# Shaping a nanobody against a cupin protein

The target is a quercetin dioxygenase-like cupin family protein from Actinoplanes.

Target sequence: MTALRHMATLSEESADGEFGTRCQRVFPLNLIDDETLGAMGCWLEPGRQTEPDQHDQREMVFVTGGRGTLVSGAESTPLRAGDVVFIEKNHEHVVHCTDEPLTWFSVYWPLKETR

Starting nanobody, numbered sequentially rather than by an antibody scheme: QVQLVESGGGLVQAGDSLRLSCAASGRTDSDSFTGWFRQALGKEREFVAVISYNGAYTYYTDSVKGRFTISRDNAKNTVYLQMNSLKPEDTAVYYCARVDLTGPVGLDDPGYYDYWGQGTQVTVSS

A model of the two together, with the target as the first chain:
Amino acid sequence: MTALRHMATLSEESADGEFGTRCQRVFPLNLIDDETLGAMGCWLEPGRQTEPDQHDQREMVFVTGGRGTLVSGAESTPLRAGDVVFIEKNHEHVVHCTDEPLTWFSVYWPLKETR
Amino acid sequence: QVQLVESGGGLVQAGDSLRLSCAASGRTDSDSFTGWFRQALGKEREFVAVISYNGAYTYYTDSVKGRFTISRDNAKNTVYLQMNSLKPEDTAVYYCARVDLTGPVGLDDPGYYDYWGQGTQVTVSS
Repeated sequence: MTALRHMATLSEESADGEFGTRCQRVFPLNLIDDETLGAMGCWLEPGRQTEPDQHDQREMVFVTGGRGTLVSGAESTPLRAGDVVFIEKNHEHVVHCTDEPLTWFSVYWPLKETR
Repeated sequence: QVQLVESGGGLVQAGDSLRLSCAASGRTDSDSFTGWFRQALGKEREFVAVISYNGAYTYYTDSVKGRFTISRDNAKNTVYLQMNSLKPEDTAVYYCARVDLTGPVGLDDPGYYDYWGQGTQVTVSS
């Protein structure tokens, strides 16, 4: 195994999903170290939103294209290409967009030590 | 440039229903939120409900969940608050307000809202 590893090339054509949200899981990150990370690219059609999501992982969202909004309860922040947003564990959240498709890459952890 | 006008307030009895309207004019913003706040005599203005521009996200204060419904009709540029099962403690001046997101906000905090209507009185007698 070399020091360099090509993990994925993100492509909407490789993404799966319903209702205008499609996600491509980059991998189970177990191959990297003792701590496991999840990662995925997501594509959201204009006028759509994700289902409410809540998990026992922290998440960073790297907005790769378009514009939208992240909401959690009464908290809300705009999402624009180039933004990086953190989501604390166990907080229900929804991503939505209106006029433009929204694309992002998420990294979430820990993946393995769910109890 | 953005104006909000509430209507639909009035005097009703406990258990009745009432629908408030918030008609907006001027610039639209697809990243905006529109909400309802209320202020009872001698109390601070409190959050009631909020809706996203596309109508997909709504959020309510606990005391009105299941009784109040916020909705919008973008063809009319109007936001509604349907208030069912009204109680005397719902008596207040109801304000609609709008925030255009430029950064993180607390949707339940009136201090973040940029545009306000003048209010409409709702009085619920027992």

Every structure and change in binding described here is a computed prediction, not a laboratory measurement.

## 1. P104Q/V105Y

What happens when two CDR3 neighbours become glutamine and tyrosine? The modelled interaction gets much weaker, so the starting design remains the incumbent, the best so far. Its Pro104 rests against target Thr77, and its Val105 shares a backbone hydrogen bond with target Ser76. The variant cannot be placed reliably, leaving its contacts unknown.

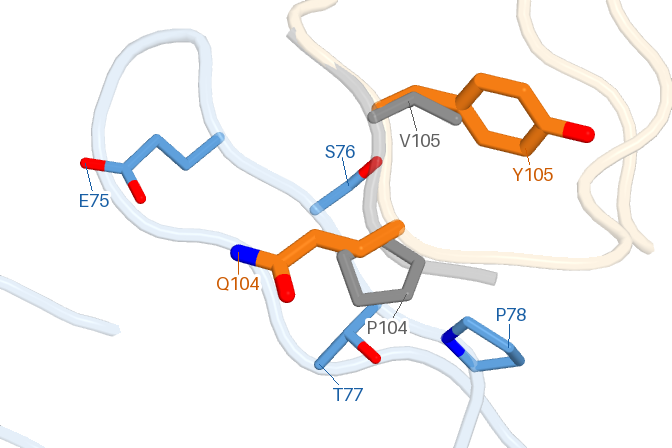
P104Q/V105Y near target Glu75 to Pro78, with old side chains gray, new ones orange and target residues blue. Throughout, dashed lines are the polar contacts of just the one model drawn; the text follows the consensus of the predictions, so the two can differ.

## 2. P104K/L107V

What about lysine at 104, with valine at 107? The predicted interaction weakens sharply. Binder Leu107, also in CDR3, lies against target Ala74 and Ser76. Valine may be too short to do likewise, but no dependable pose confirms this.

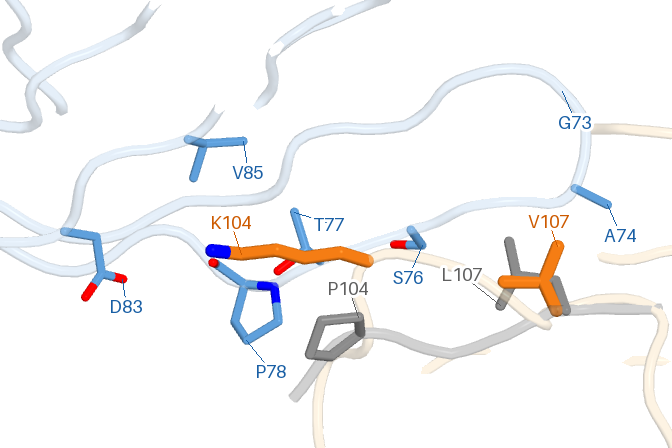
P104K/L107V, overlaid on the incumbent's pose, near target Ala74, Ser76 and Thr77.

## 3. Y59W/L101I

How do two conservative replacements fare? The modelled interaction gets weaker. In the incumbent, CDR2's Tyr59 covers target Gly73 and Ala74, while CDR3's Leu101 meets target Pro78. Shape may matter beyond hydrophobicity, though the new arrangement is uncertain.

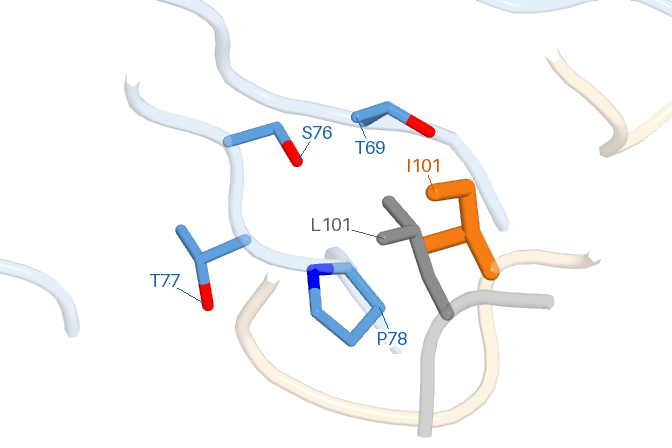
L101I beside target Thr69, Thr77 and Pro78.

## 4. L101S/L107N

Suppose both CDR3 leucines turn polar? The computed interaction is far weaker. Serine and asparagine offer less nonpolar surface to target Pro78, Ala74 and Ser76, a plausible cost, although the variant has no trustworthy pose.

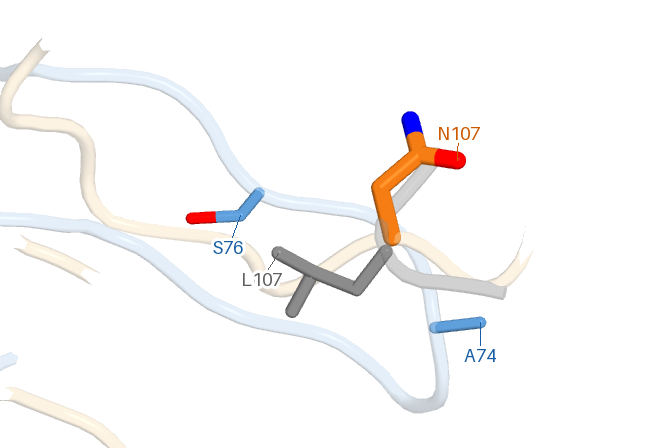
L107N, overlaid on the incumbent's pose, beside target Ala74 and Ser76.

## 5. P104S/L107I

What do serine at 104 and isoleucine at 107 bring? A much weaker modelled interaction, with unresolved contacts. Isoleucine branches nearer the backbone than leucine and might fit target Ala74 and Ser76 poorly, but replacing the proline beside target Thr77 could also contribute.

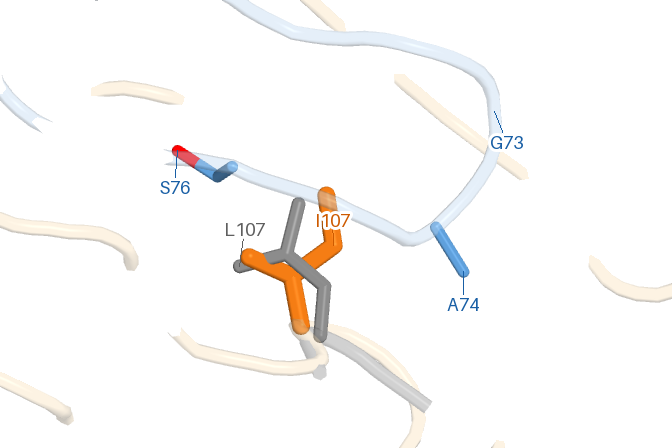
L107I near target Gly73, Ala74 and Ser76.

## 6. Y59Q/P104L

And glutamine at 59, with leucine at 104? The predicted interaction becomes far weaker. Glutamine removes the ring that lies on target Gly73 and Ala74. Without a reliable pose, that loss cannot be separated from the CDR3 change.

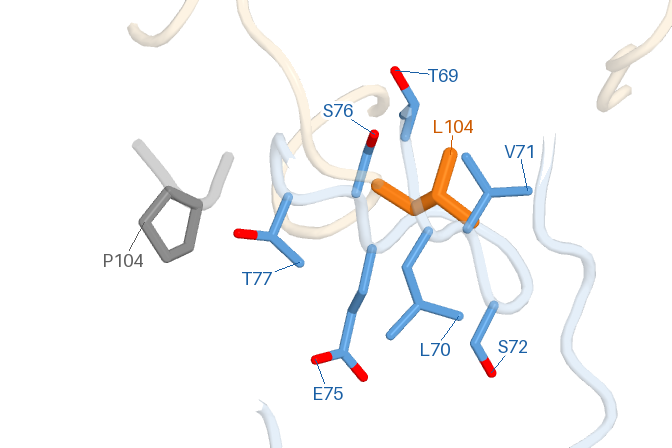
P104L, overlaid on the incumbent's pose, near target Val71, Glu75 and Thr77.

## 7. F33L/N54T

What follows from leucine in CDR1 and threonine in CDR2? The modelled interaction weakens greatly. Binder Phe33 spans target Thr69, Val71 and Ser76, whereas binder Asn54 only grazes the surface. Losing the ring seems the likelier cause, though the new contacts are unknown.

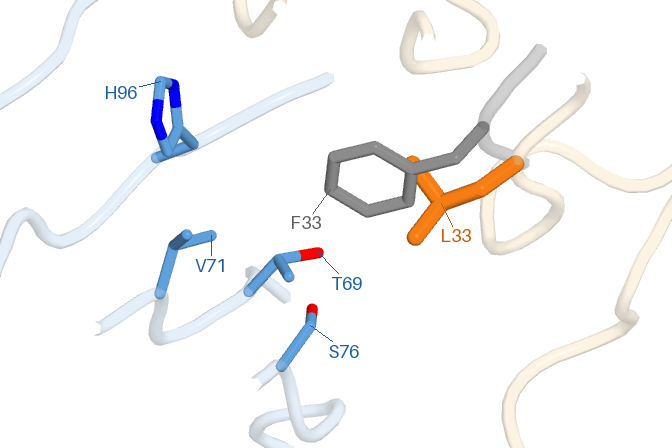
F33L among target Thr69, Val71, Ser76 and His96.

## 8. S52D/T102I

How about an acid in CDR2 and isoleucine in CDR3? The computed interaction is weaker. Binder Ser52 and Thr102 scarcely reach target His96 and Pro78, respectively, and the variant's placement is unclear, so contacts do not explain this result.

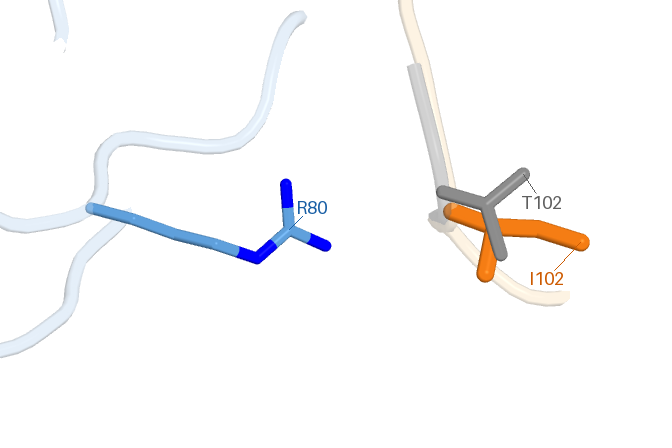
T102I with target Arg80.

## 9. D31W/G103H

What if CDR1 and CDR3 each gain an aromatic side chain? The modelled interaction gets much weaker, with no settled pose. Tryptophan cannot reproduce binder Asp31's salt bridges to target Arg67 and Arg80. Histidine might also crowd target Ser76 to Pro78, which binder Gly103 merely brushes.

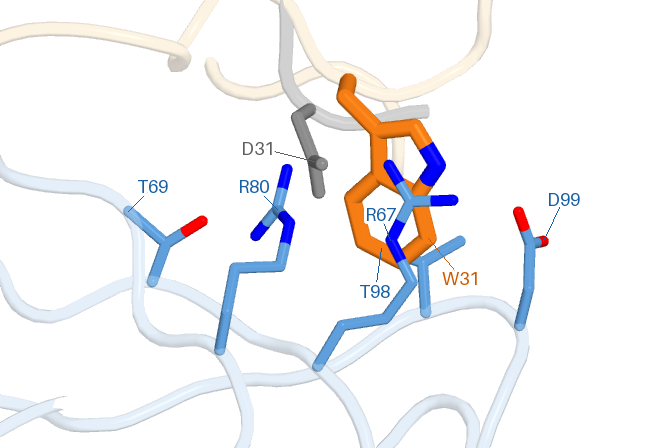
D31W, overlaid on the incumbent's pose, near target Arg67 and Arg80.

## 10. F33E/L101R

What do charges at 33 and 101 do? They leave the predicted interaction far weaker. The original hydrophobic side chains cover target Val71 and Pro78, where burying charges is probably costly. The variant's own contacts remain undetermined.

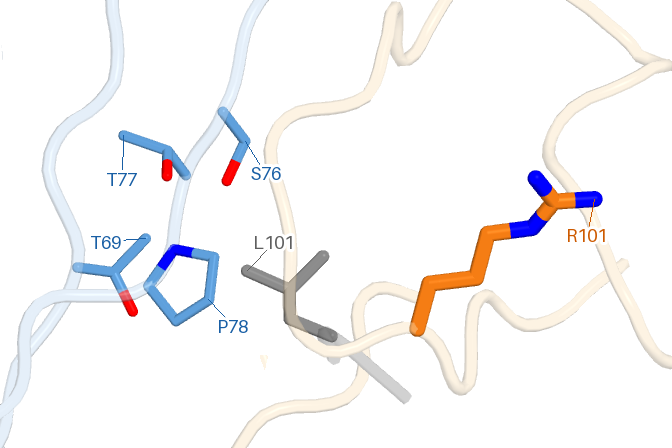
L101R near target Thr69, Thr77 and Pro78.

## 11. L101F/L107V

Suppose one leucine grows while the other shrinks? The modelled interaction weakens substantially. Phenylalanine might crowd target Pro78, and valine might fall short of target Ala74 and Ser76, but the pose is too doubtful to tell.

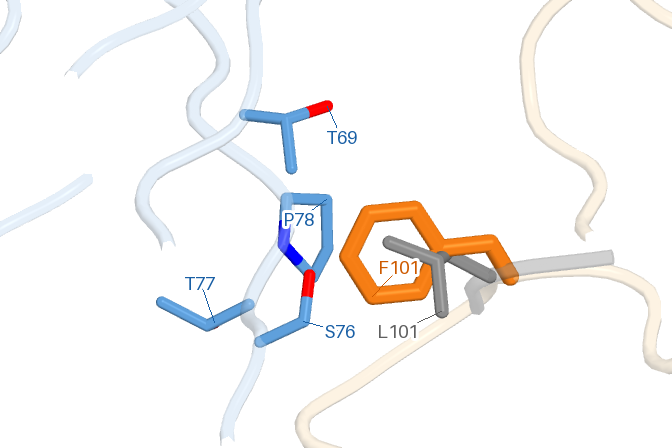
L101F beside target Ser76, Thr77 and Pro78.

## 12. A56G/P104Y

What comes of glycine in CDR2 and tyrosine at 104? The modelled interaction gets stronger, and this variant becomes the incumbent.

Where binder Ala56 leans on target Gln49, Gly56 makes a hydrogen bond to it through the backbone. Binder Tyr104 trades proline's contact with target Thr77 for packing and a hydrogen bond with target Glu75, and binder Val105 adds a backbone hydrogen bond to target Ser76. Tyrosine plausibly suits glutamate by offering both a broad ring and a hydroxyl donor. Proline is evidently dispensable, but neither replacement can claim the gain alone.

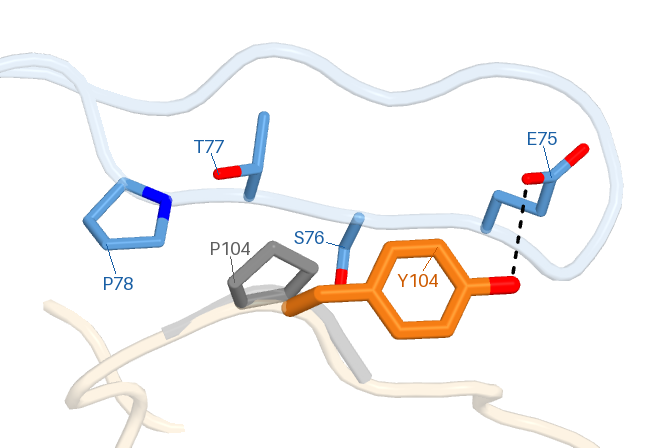
P104Y beside target Glu75, Ser76 and Thr77.

## 13. F33L/Y59W

With A56G/P104Y carried forward, how do leucine at 33 and tryptophan at 59 fare? The computed interaction is much weaker, and the incumbent stays. Binder Phe33's fit around target Val71 and binder Tyr59's against target Gly73 and Ala74 may both suffer, though no credible pose shows how.

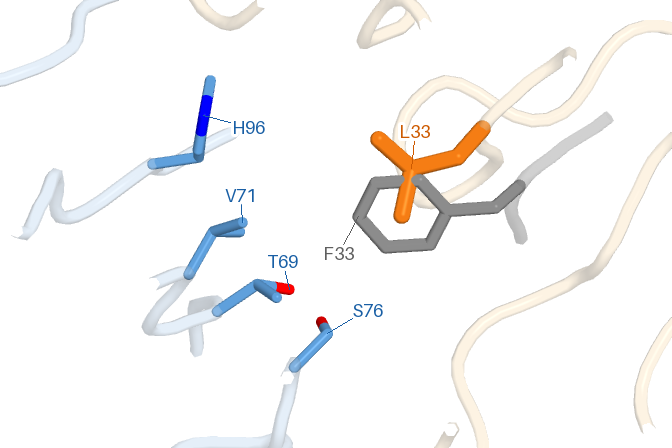
F33L near target Thr69, Val71, Ser76 and His96.

## 14. S52N/N54I

What happens with asparagine at 52 and isoleucine at 54? The predicted interaction strengthens, and both CDR2 replacements join the incumbent.

Two marginal positions now engage the target. Binder Asn52 sits against target His96 and hydrogen-bonds to it and to Gln49, probably helped by an amide that reaches farther than serine's hydroxyl. Binder Ile54 lays its nonpolar side chain against target Gly47, Arg48, Gln49 and Thr98. Nearby, binder Tyr53 gains packing against target Thr98, while binder Ser30 and Tyr57 gain backbone hydrogen bonds to target Thr98 and Gln49, respectively. The credit belongs to the pair.

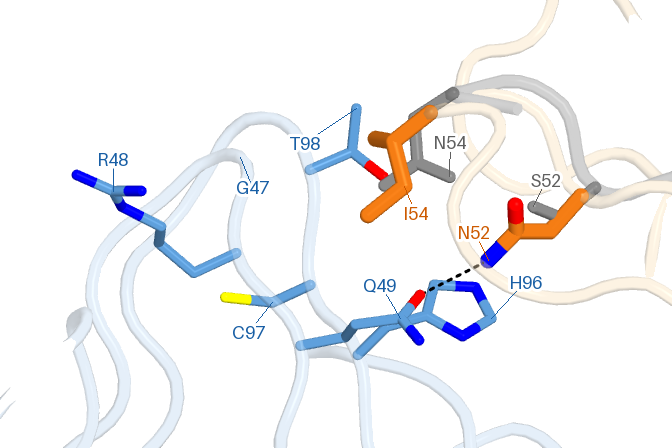
S52N/N54I among target Gly47, Arg48, Gln49, His96 and Thr98.

## 15. F33W/L107T

What about a larger ring at 33 and threonine at 107? The modelled interaction becomes far weaker.

Binder Trp33 retains target Val71 and Ser76, hydrogen-bonding to the latter, but loses phenylalanine's contacts with target Thr69 and His96. Binder Thr107 keeps the backbone bond to target Ala74 and adds another hydrogen bond there, yet gives up leucine's packing. Binder Leu101 gains target Thr69, while binder Ser30 releases target Thr98 and Asp99. The added contacts apparently cannot repay these losses.

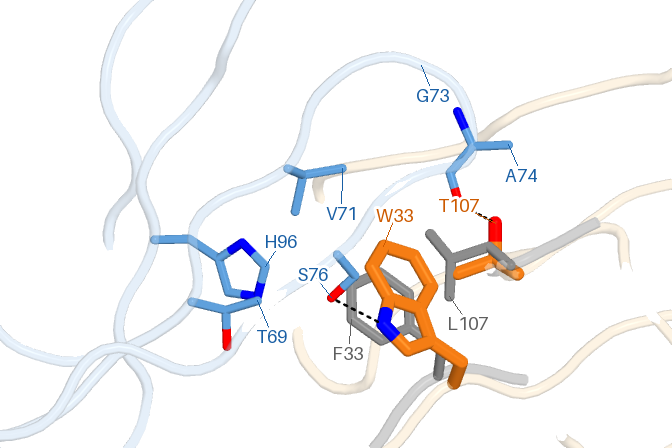
F33W/L107T among target Thr69, Val71, Ala74, Ser76 and His96.

## 16. L101M/L107H

And if the CDR3 leucines become methionine and histidine? The computed interaction gets weaker.

Binder Met101 shifts from target Thr77 and Pro78 to Ser76 and Thr77, adding a backbone hydrogen bond to target Arg80. Binder His107 preserves leucine's contacts and adds a hydrogen bond to target Ser76, and binder Ile54 gains target His96. However, binder Tyr57 and Val105 each lose a backbone hydrogen bond, to target Gln49 and Ser76 respectively, which may help outweigh the gains.

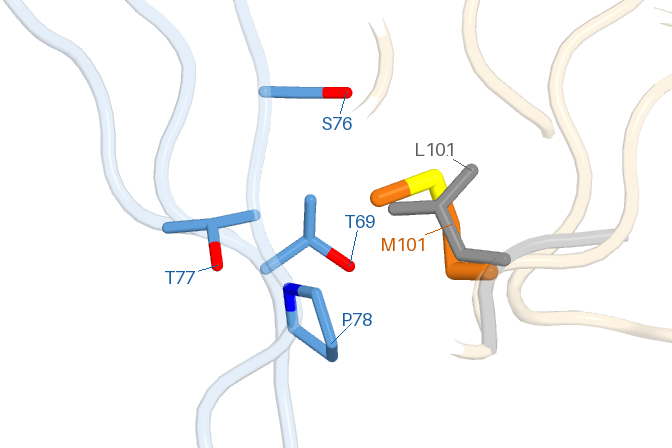
L101M beside target Ser76, Thr77 and Pro78.

## What this target wants

The best design carries S52N/N54I/A56G/P104Y. Its modelled interaction is much stronger than the starting design's, with moderate confidence in the predicted interface.

Final sequence: QVQLVESGGGLVQAGDSLRLSCAASGRTDSDSFTGWFRQALGKEREFVAVINYIGGYTYYTDSVKGRFTISRDNAKNTVYLQMNSLKPEDTAVYYCARVDLTGYVGLDDPGYYDYWGQGTQVTVSS

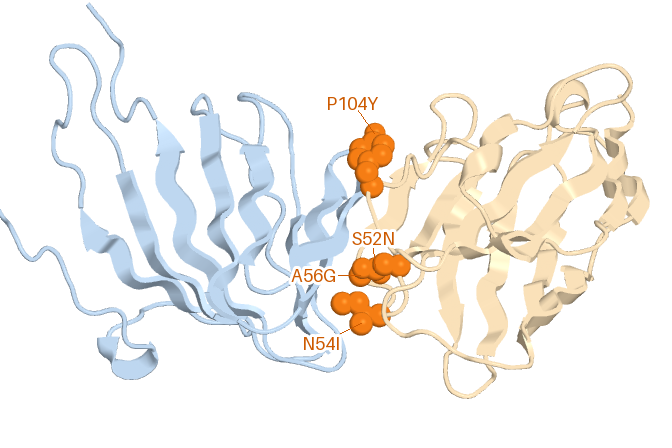
The final complex, with the target pale blue, the binder pale orange and side chains changed from the start as orange spheres.

In CDR1, the predictions favor keeping phenylalanine at 33 over target Val71, aspartate at 31 facing target Arg67, and serine at 30 beside target Thr98 and Asp99.

In CDR2, they favor an amide at 52, a branched hydrophobe at 54 and glycine at 56 around target Gln49, with binder Tyr57 and Tyr59 near target Gly73.

In CDR3, they favor tyrosine at 104 against target Glu75, leucines at 101 and 107, and backbone hydrogen bonds from 105 and 107 to target Ser76 and Ala74.

They discourage removing the acid at 31, resizing the rings at 33 and 59, and trading hydrophobic packing for polar or charged groups. Because every variant changes two residues, these preferences for individual positions remain inferences.